Student: The target is a diguanylate cyclase from Rhodoferax sp.

Target sequence: MVCIALLDIDHFKRVNDVCGHSVGDRVLQEFASIAMGVVREGEVFARWGGEEFLWVMVGKNPDSAIHAVDRLRALVGPSACWATQPGWPVSFSAGVAPLDPREGIEQALRQADDALYRAKVAGRAQTLVH

Starting minibinder: MLSEDEKLVLEAIDYIMKRYLKYLEKRGIDVSKLKFESPSEDFLNPDSPWKVRKLADGIRLIIERTPEGKNLIYFADKDGKLIPL

Folding the sequences together gives this model.
Amino acid sequence: MVCIALLDIDHFKRVNDVCGHSVGDRVLQEFASIAMGVVREGEVFARWGGEEFLWVMVGKNPDSAIHAVDRLRALVGPSACWATQPGWPVSFSAGVAPLDPREGIEQALRQADDALYRAKVAGRAQTLVH
Amino acid sequence: MLSEDEKLVLEAIDYIMKRYLKYLEKRGIDVSKLKFESPSEDFLNPDSPWKVRKLADGIRLIIERTPEGKNLIYFADKDGKLIPL
């Protein structure tokens, strides 16, 4: 089974506005570096937008996909890598959807995007499944 | 022979690459001369060479496959800065 997750760094505009774009760029680079420590063989991690990332997770159903995203969350939350701005909290919201071969990647992305939106509305810093 | 999961991963990679082509078009780059071959089973082979393509205006498409078989797909400028879609 394959699942996808769309991840969006919470309040990234505020990071840029308060700390400057060079700090924002470091946050993006450090986030991706941490994620690559959790991404497994055969999986894909790609920058999707300005503060959005796409993770293609292999051998996972929605429940195991949530656990994988929560492992990433645990690493990002306490990461000392943000020490370029000590005390600045970084979190992300995520939407997960299964990739159904009959419906294809575009439908899975719409479902993950809807779940991501719901995670943001529900208070951010969490993962929801479509 | 590819598993069902491997076929889905190749489909996702193909979609990601096509989205990056749209990004290049928005930047005014003529993508008709940039042929991104559809990913094949060799793309998933951990021994496949890394793929880096220099593009117009110093923009590079980077598809990194680590020795552990992880895939990271991104665009970077001439200074190595990640470019958003």

Tutor: All structures and binding effects here are computed predictions that experiments would have to confirm.

Student: The first round is L73's introduction, I73L+P84Q. Binder Ile73, on strand 3, contacts target Val44, Phe45 and Ala46, while loop residue Pro84 grazes target Arg47 and Gly50. What happens?

Tutor: The pair is predicted to stabilize the complex and becomes the working design. Leu73 loses target Val44 but pairs its backbone with Arg47 as well as Phe45. Gln84 lies against target Phe12 and Leu28 and hydrogen-bonds to Asn16, His21 and Asp25. Its amide both donates and accepts hydrogen bonds, which probably suits this polar patch, though either edit may contribute.

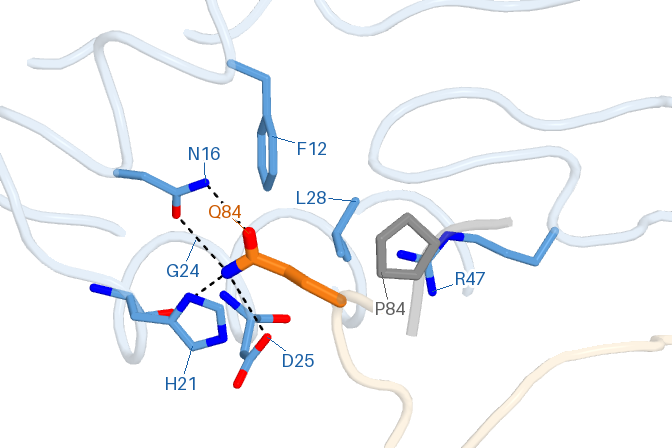
P84Q near target Phe12, Asn16, His21 and Asp25, with the old side chain gray (overlaid on the new pose), the new one orange and the target blue. Dashes in these pictures mark polar contacts in a single prediction; the text counts only contacts that most of the models share.

Student: What about R19A+L73I? Binder Arg19, on helix 1, rests on target Trp48 and hydrogen-bonds to its backbone. Leu73's side chain meets target Ala46.

Tutor: This is predicted to destabilize the complex, so we drop it. Ile73 regains target Val44, but Ala19, though still touching Trp48, cannot make the side-chain hydrogen bond, a plausible cost.

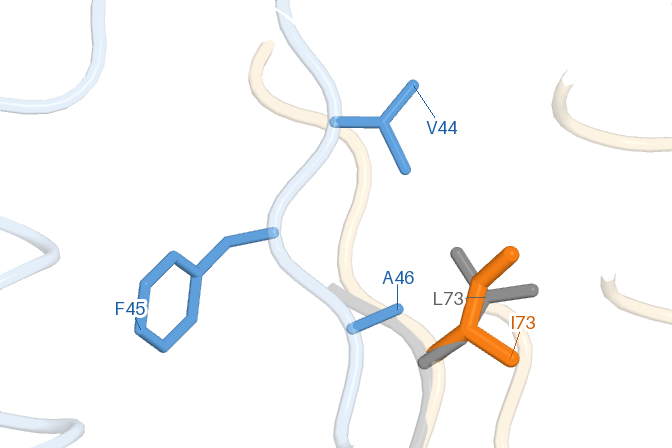
L73I beside target Val44, Phe45 and Ala46.

Student: And E68R+L73A? Binder Glu68, in a loop, only brushes target Glu41, and Leu73 sits on Ala46.

Tutor: Destabilization is predicted, and the working design stands. Arg68 stays marginal and Ala73 keeps leucine's partners, so the contacts offer no clear explanation.

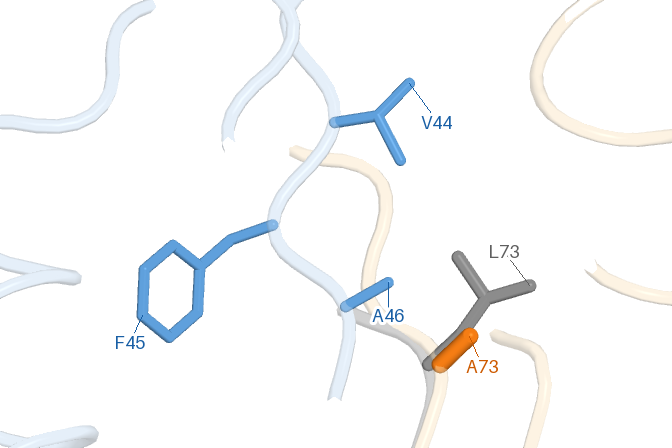
L73A with target Val44, Phe45 and Ala46.

Student: Next is I16L+T66W. Binder Ile16, on helix 1, nestles against target Ala46 and Leu54. Thr66, on strand 2, has no lasting contact.

Tutor: They are predicted to destabilize the complex greatly and are discarded. Leu16 adds target Trp48 and Trp66 reaches Met36, but binder Asn71 and Leu73 lose contacts. Either new shape may disturb strand 3.

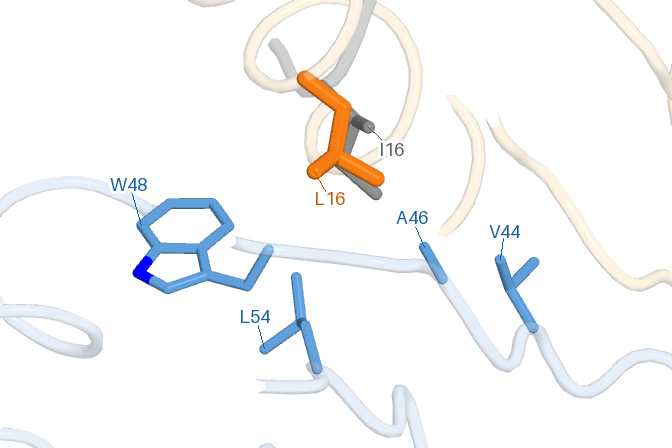
I16L among target Ala46, Trp48 and Leu54.

Student: How does R19Y+L73W fare, replacing the binder's contacts with target Trp48 and Ala46?

Tutor: The predicted complex is far less stable, so neither stays. Tyr19 preserves the hydrogen bond and Trp73 adds target Val44, yet binder Ile16 leaves target Ala46 and binder Tyr20 stops resting on Arg47. The rings may crowd the helix.

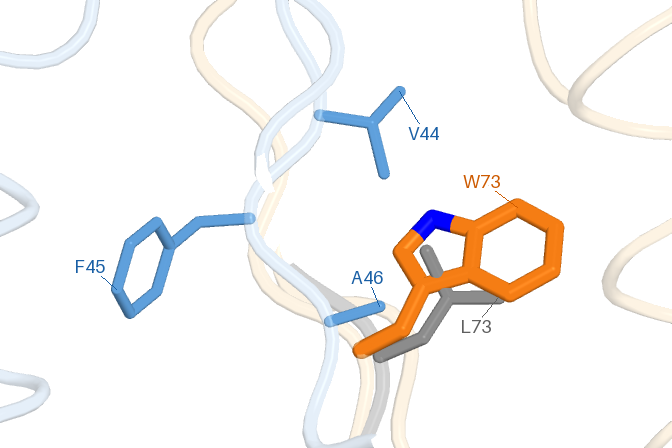
L73W next to target Val44, Phe45 and Ala46.

Student: E68G+L73F changes the binder residues by target Glu41 and Ala46 again. What follows?

Tutor: Strong destabilization is predicted, and we move on without them. Phe73 adds target Val44, but binder Leu82 and Gln84 lose hydrogen bonds. The ring may displace their loop, or glycine may loosen the approach to strand 3.

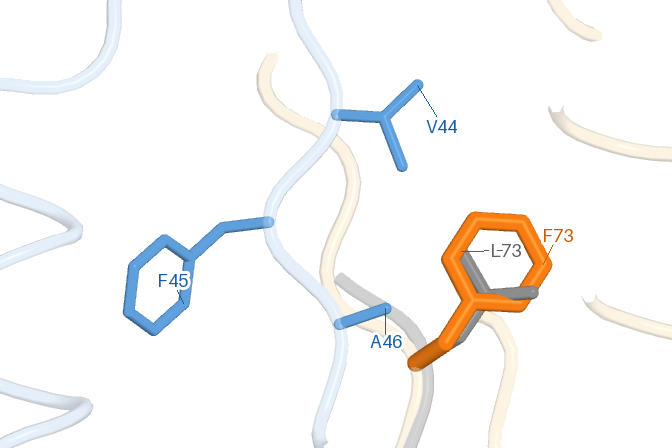
L73F alongside target Val44, Phe45 and Ala46.

Student: Now I16V+Y74P. Binder Ile16 touches target Ala46 and Leu54, while Tyr74, on strand 3, skims Arg47.

Tutor: These are predicted to destabilize the complex sharply and are rejected. Val16 hardly reaches the target, Pro74 makes no stable contact, and binder Tyr20 loses target Arg47. Valine may be too short, and proline, lacking a backbone NH, may distort the strand.

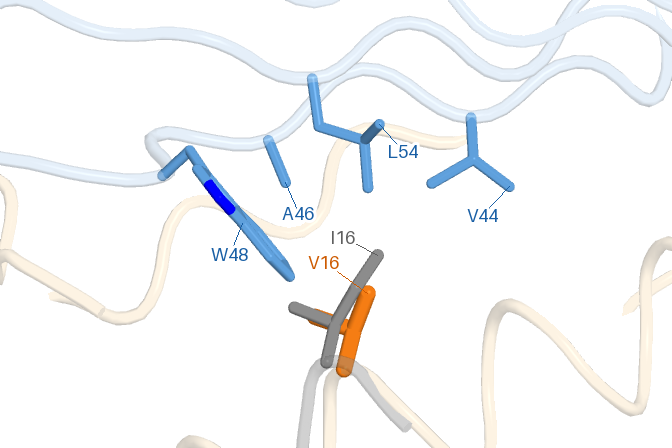
I16V near target Ala46, Trp48 and Leu54.

Student: What of L82T+Q84Y? Binder Leu82, in the final loop, leans on target Leu28 and bonds through its backbone to Gln29. Gln84 holds target Asn16, His21 and Asp25.

Tutor: A large loss of stability is predicted, so both go. Thr82 and Tyr84 turn to target Arg47, abandoning those hydrogen bonds. Tyrosine probably cannot fit where glutamine does.

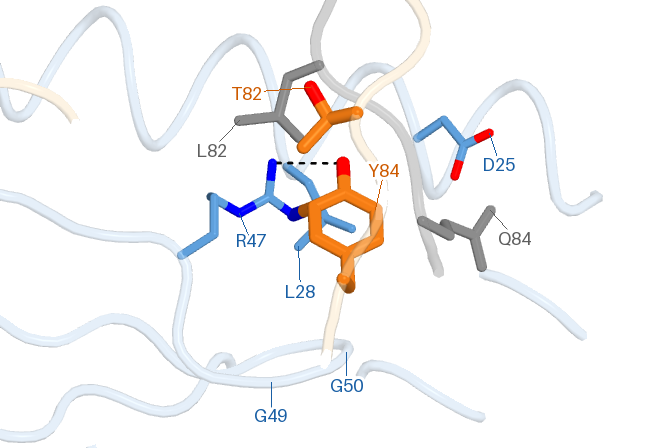
Q84Y and L82T near target Asp25, Leu28 and Arg47, with the old binder overlaid on the new pose.

Student: Then Y15F+L72V+L73I? Binder Tyr15, on helix 1, lies against target Trp48, Ile105, Glu106 and Leu109. Leu72 meets target Met36, and Leu73 meets Ala46.

Tutor: The trio is predicted to destabilize the complex and is set aside. All three keep their partners, leaving the cause unclear.

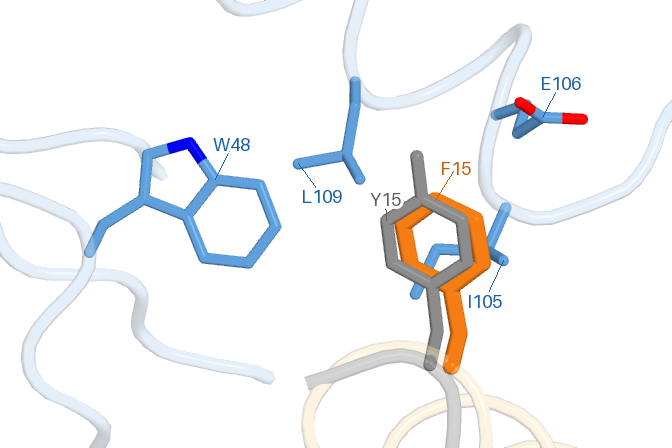
Y15F against target Trp48, Ile105, Glu106 and Leu109.

Student: R19G+Q84R replaces the binder residues bonded to target Trp48 and to Asn16, His21 and Asp25. What is the result?

Tutor: It is predicted to destabilize the complex severely, so it is dropped. Gly19 loses contact, and Arg84 only skims the target, even acidic Asp25. Losing two anchors is the likely reason.

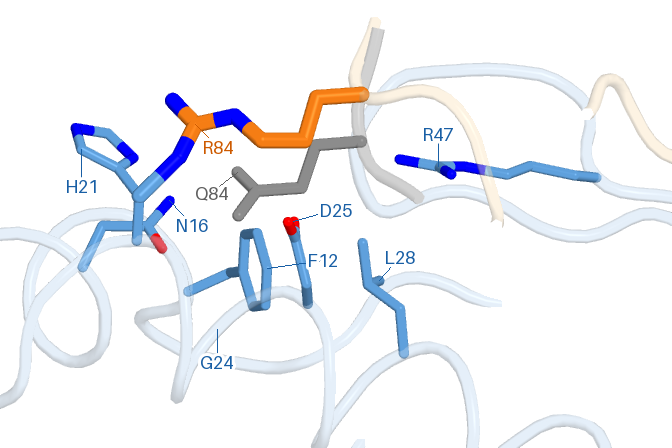
Q84R near target Asn16, His21, Asp25 and Arg47.

Student: And L82V+L85F? Binder Leu82 contacts target Leu28 and Gln29, while terminal Leu85 brushes Arg47.

Tutor: Stability is predicted to fall steeply, and we keep the working design. Both new residues make only glancing contact, and binder Gln84 loses target Phe12 and Asn16. Branching near the backbone at 82 may reshape the loop.

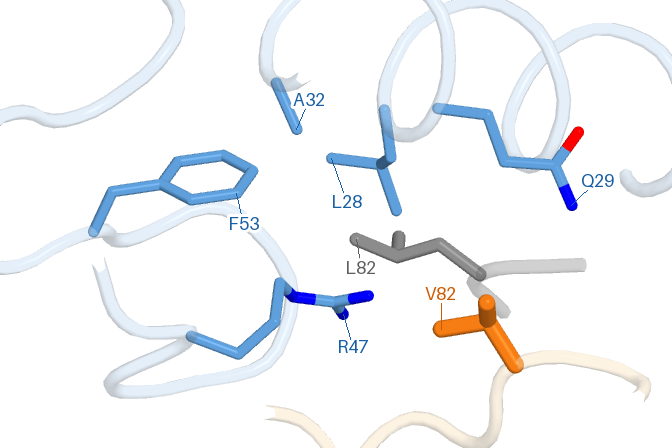
L82V with target Leu28, Gln29 and Arg47.

Student: Consider L72Y+I83F+Q84N. Binder Leu72 touches target Met36, Ile83 touches Asp25 and bonds through its backbone to Arg47, and Gln84 fills the polar patch.

Tutor: Together they are predicted to destabilize the complex and are not kept. Tyr72 gains contacts, but Phe83 loses target Asp25 and Asn84 leaves the patch. An amide one carbon shorter may not reach.

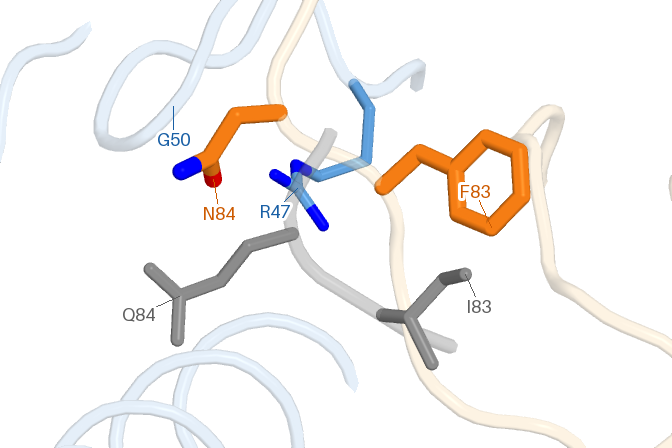
Q84N and I83F near target Arg47 and Gly50, with the old binder overlaid on the new pose.

Student: What about L72R+L85F, where the old binder residues touch target Met36 and graze Arg47?

Tutor: This is predicted to stabilize the complex, and both edits join the working design. The contacts are unchanged and don't explain why, although arginine's long stem can lie on methionine much as leucine does.

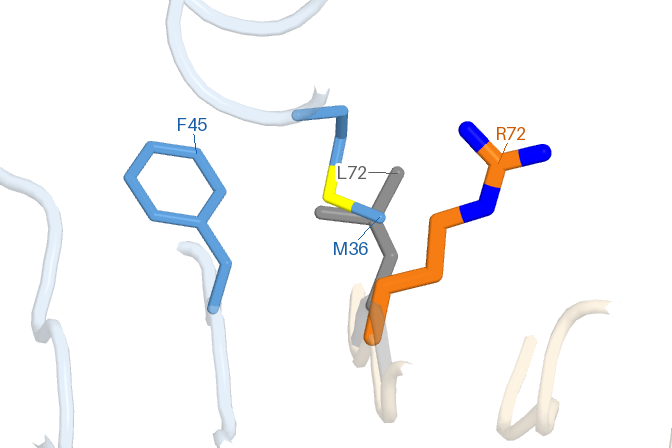
L72R beside target Met36 and Phe45.

Student: Next, R19K+L82E. Binder Arg19 holds target Trp48, and Leu82 contacts Leu28 and Gln29.

Tutor: Predicted stability is about unchanged, so neither is adopted. Lys19 keeps arginine's contacts, while Glu82 trades target Leu28 for a salt bridge with Arg47. Their effects may be small or may cancel.

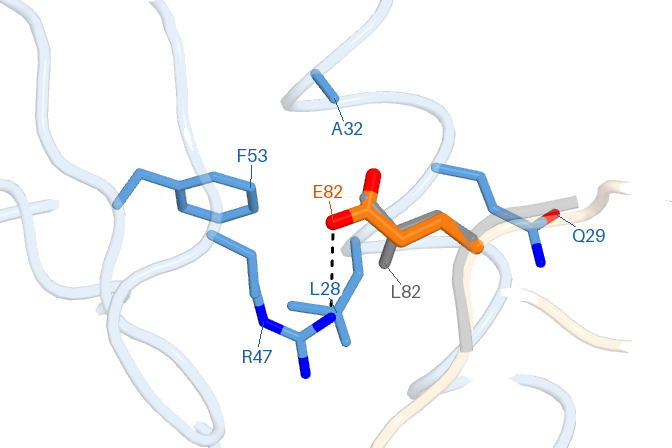
L82E among target Leu28, Gln29 and Arg47.

Student: And Y15L+E68M+Y74F? Binder Tyr15 spans target Trp48, Ile105, Glu106 and Leu109, while Glu68 and Tyr74 graze Glu41 and Arg47.

Tutor: They are predicted to destabilize the complex heavily and are discarded. Leu15 reaches only target Trp48 and Ile105, Met68 stays marginal, Phe74 loses contact, and backbone pairing with target Phe45 breaks. This broad surface may need a ring at 15.

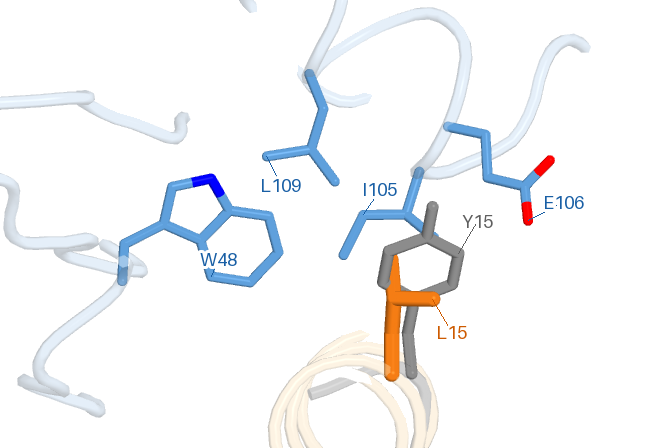
Y15L near target Trp48, Ile105, Glu106 and Leu109.

Student: How about M17R+R53A+L82E? Binder Met17 on helix 1 and Arg53 on strand 1 have no regular target partners. Leu82 still meets target Leu28 and Gln29.

Tutor: Stabilization is predicted, and all three enter the working design. Glu82 keeps the backbone bond to target Gln29 and forms the salt bridge with Arg47. That charge pairing plausibly helps, though Arg17 and Ala53, still off the interface, could act through the fold.

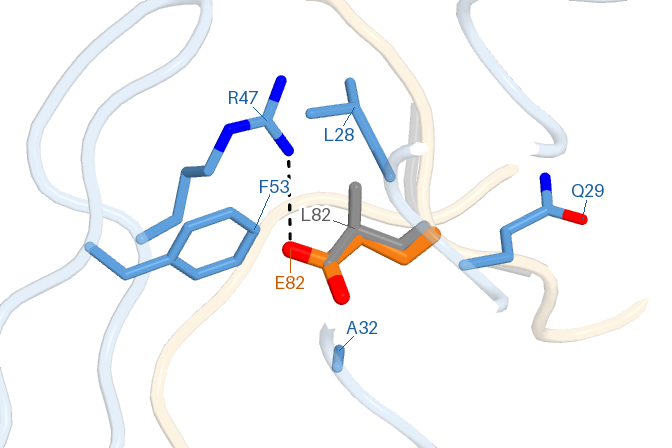
L82E with target Leu28, Gln29, Ala32 and Arg47.

Student: Now R19K+S40T+K51L. Binder Arg19 bonds to target Trp48, while Ser40 in a loop and Lys51 on strand 1 make no lasting contact.

Tutor: The complex is predicted to be much less stable, so they are dropped. Lys19 retains Trp48's hydrogen bond and the others stay off the target, so the contacts don't reveal the cause.

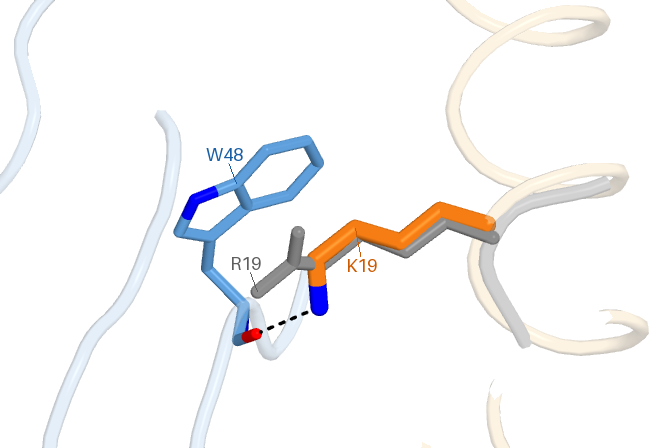
R19K beside target Trp48.

Student: What does I16F+E82T do? Binder Ile16 sits on target Ala46 and Leu54, and Glu82 bonds to Gln29 and Arg47.

Tutor: It is predicted to destabilize the complex greatly, with no reliable binding arrangement emerging, and is rejected. Phenylalanine may overfill its site, and threonine cannot form a salt bridge, but these are guesses.

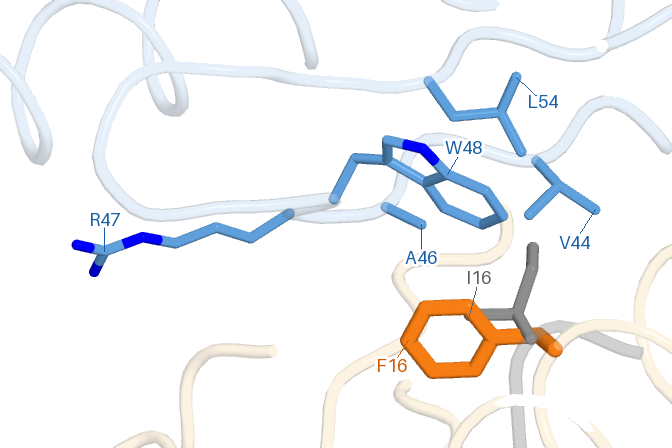
I16F with target Val44, Ala46, Trp48 and Leu54.

Student: Which design is best overall?

Tutor: The one carrying M17R+R53A+L72R+I73L+L82E+P84Q+L85F. It is predicted to form a far more stable complex than the starting design, with a confidently modelled interface.

Final sequence: MLSEDEKLVLEAIDYIRKRYLKYLEKRGIDVSKLKFESPSEDFLNPDSPWKVAKLADGIRLIIERTPEGKNRLYFADKDGKEIQF

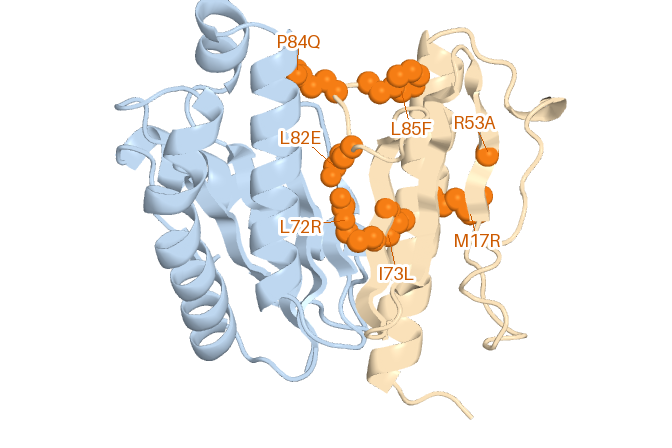
The whole final complex, with the target pale blue, the binder pale orange and side chains differing from the start as orange spheres.

Student: So what does this target want from a binder?

Tutor: The predictions favor three connected regions. On the binder's helix, they favor an aromatic ring at 15 over target Trp48 and Ile105, isoleucine at 16 against Ala46 and Leu54, and a long hydrogen-bond donor at 19, preferably arginine, for Trp48's backbone.

Binder residues 69 to 73 pair their backbone with the target from Gly42 to Arg47, with a long side chain at 72 over Met36 and leucine at 73. In the binder's final loop, glutamine at 84 suits target Asn16, His21 and Asp25, and glutamate at 82 complements Arg47.

The predictions disfavor rings at binder positions 16 and 73, proline in the strand, valine or threonine at 82, and replacing Gln84. Since every round combines edits, these preferences remain inferences.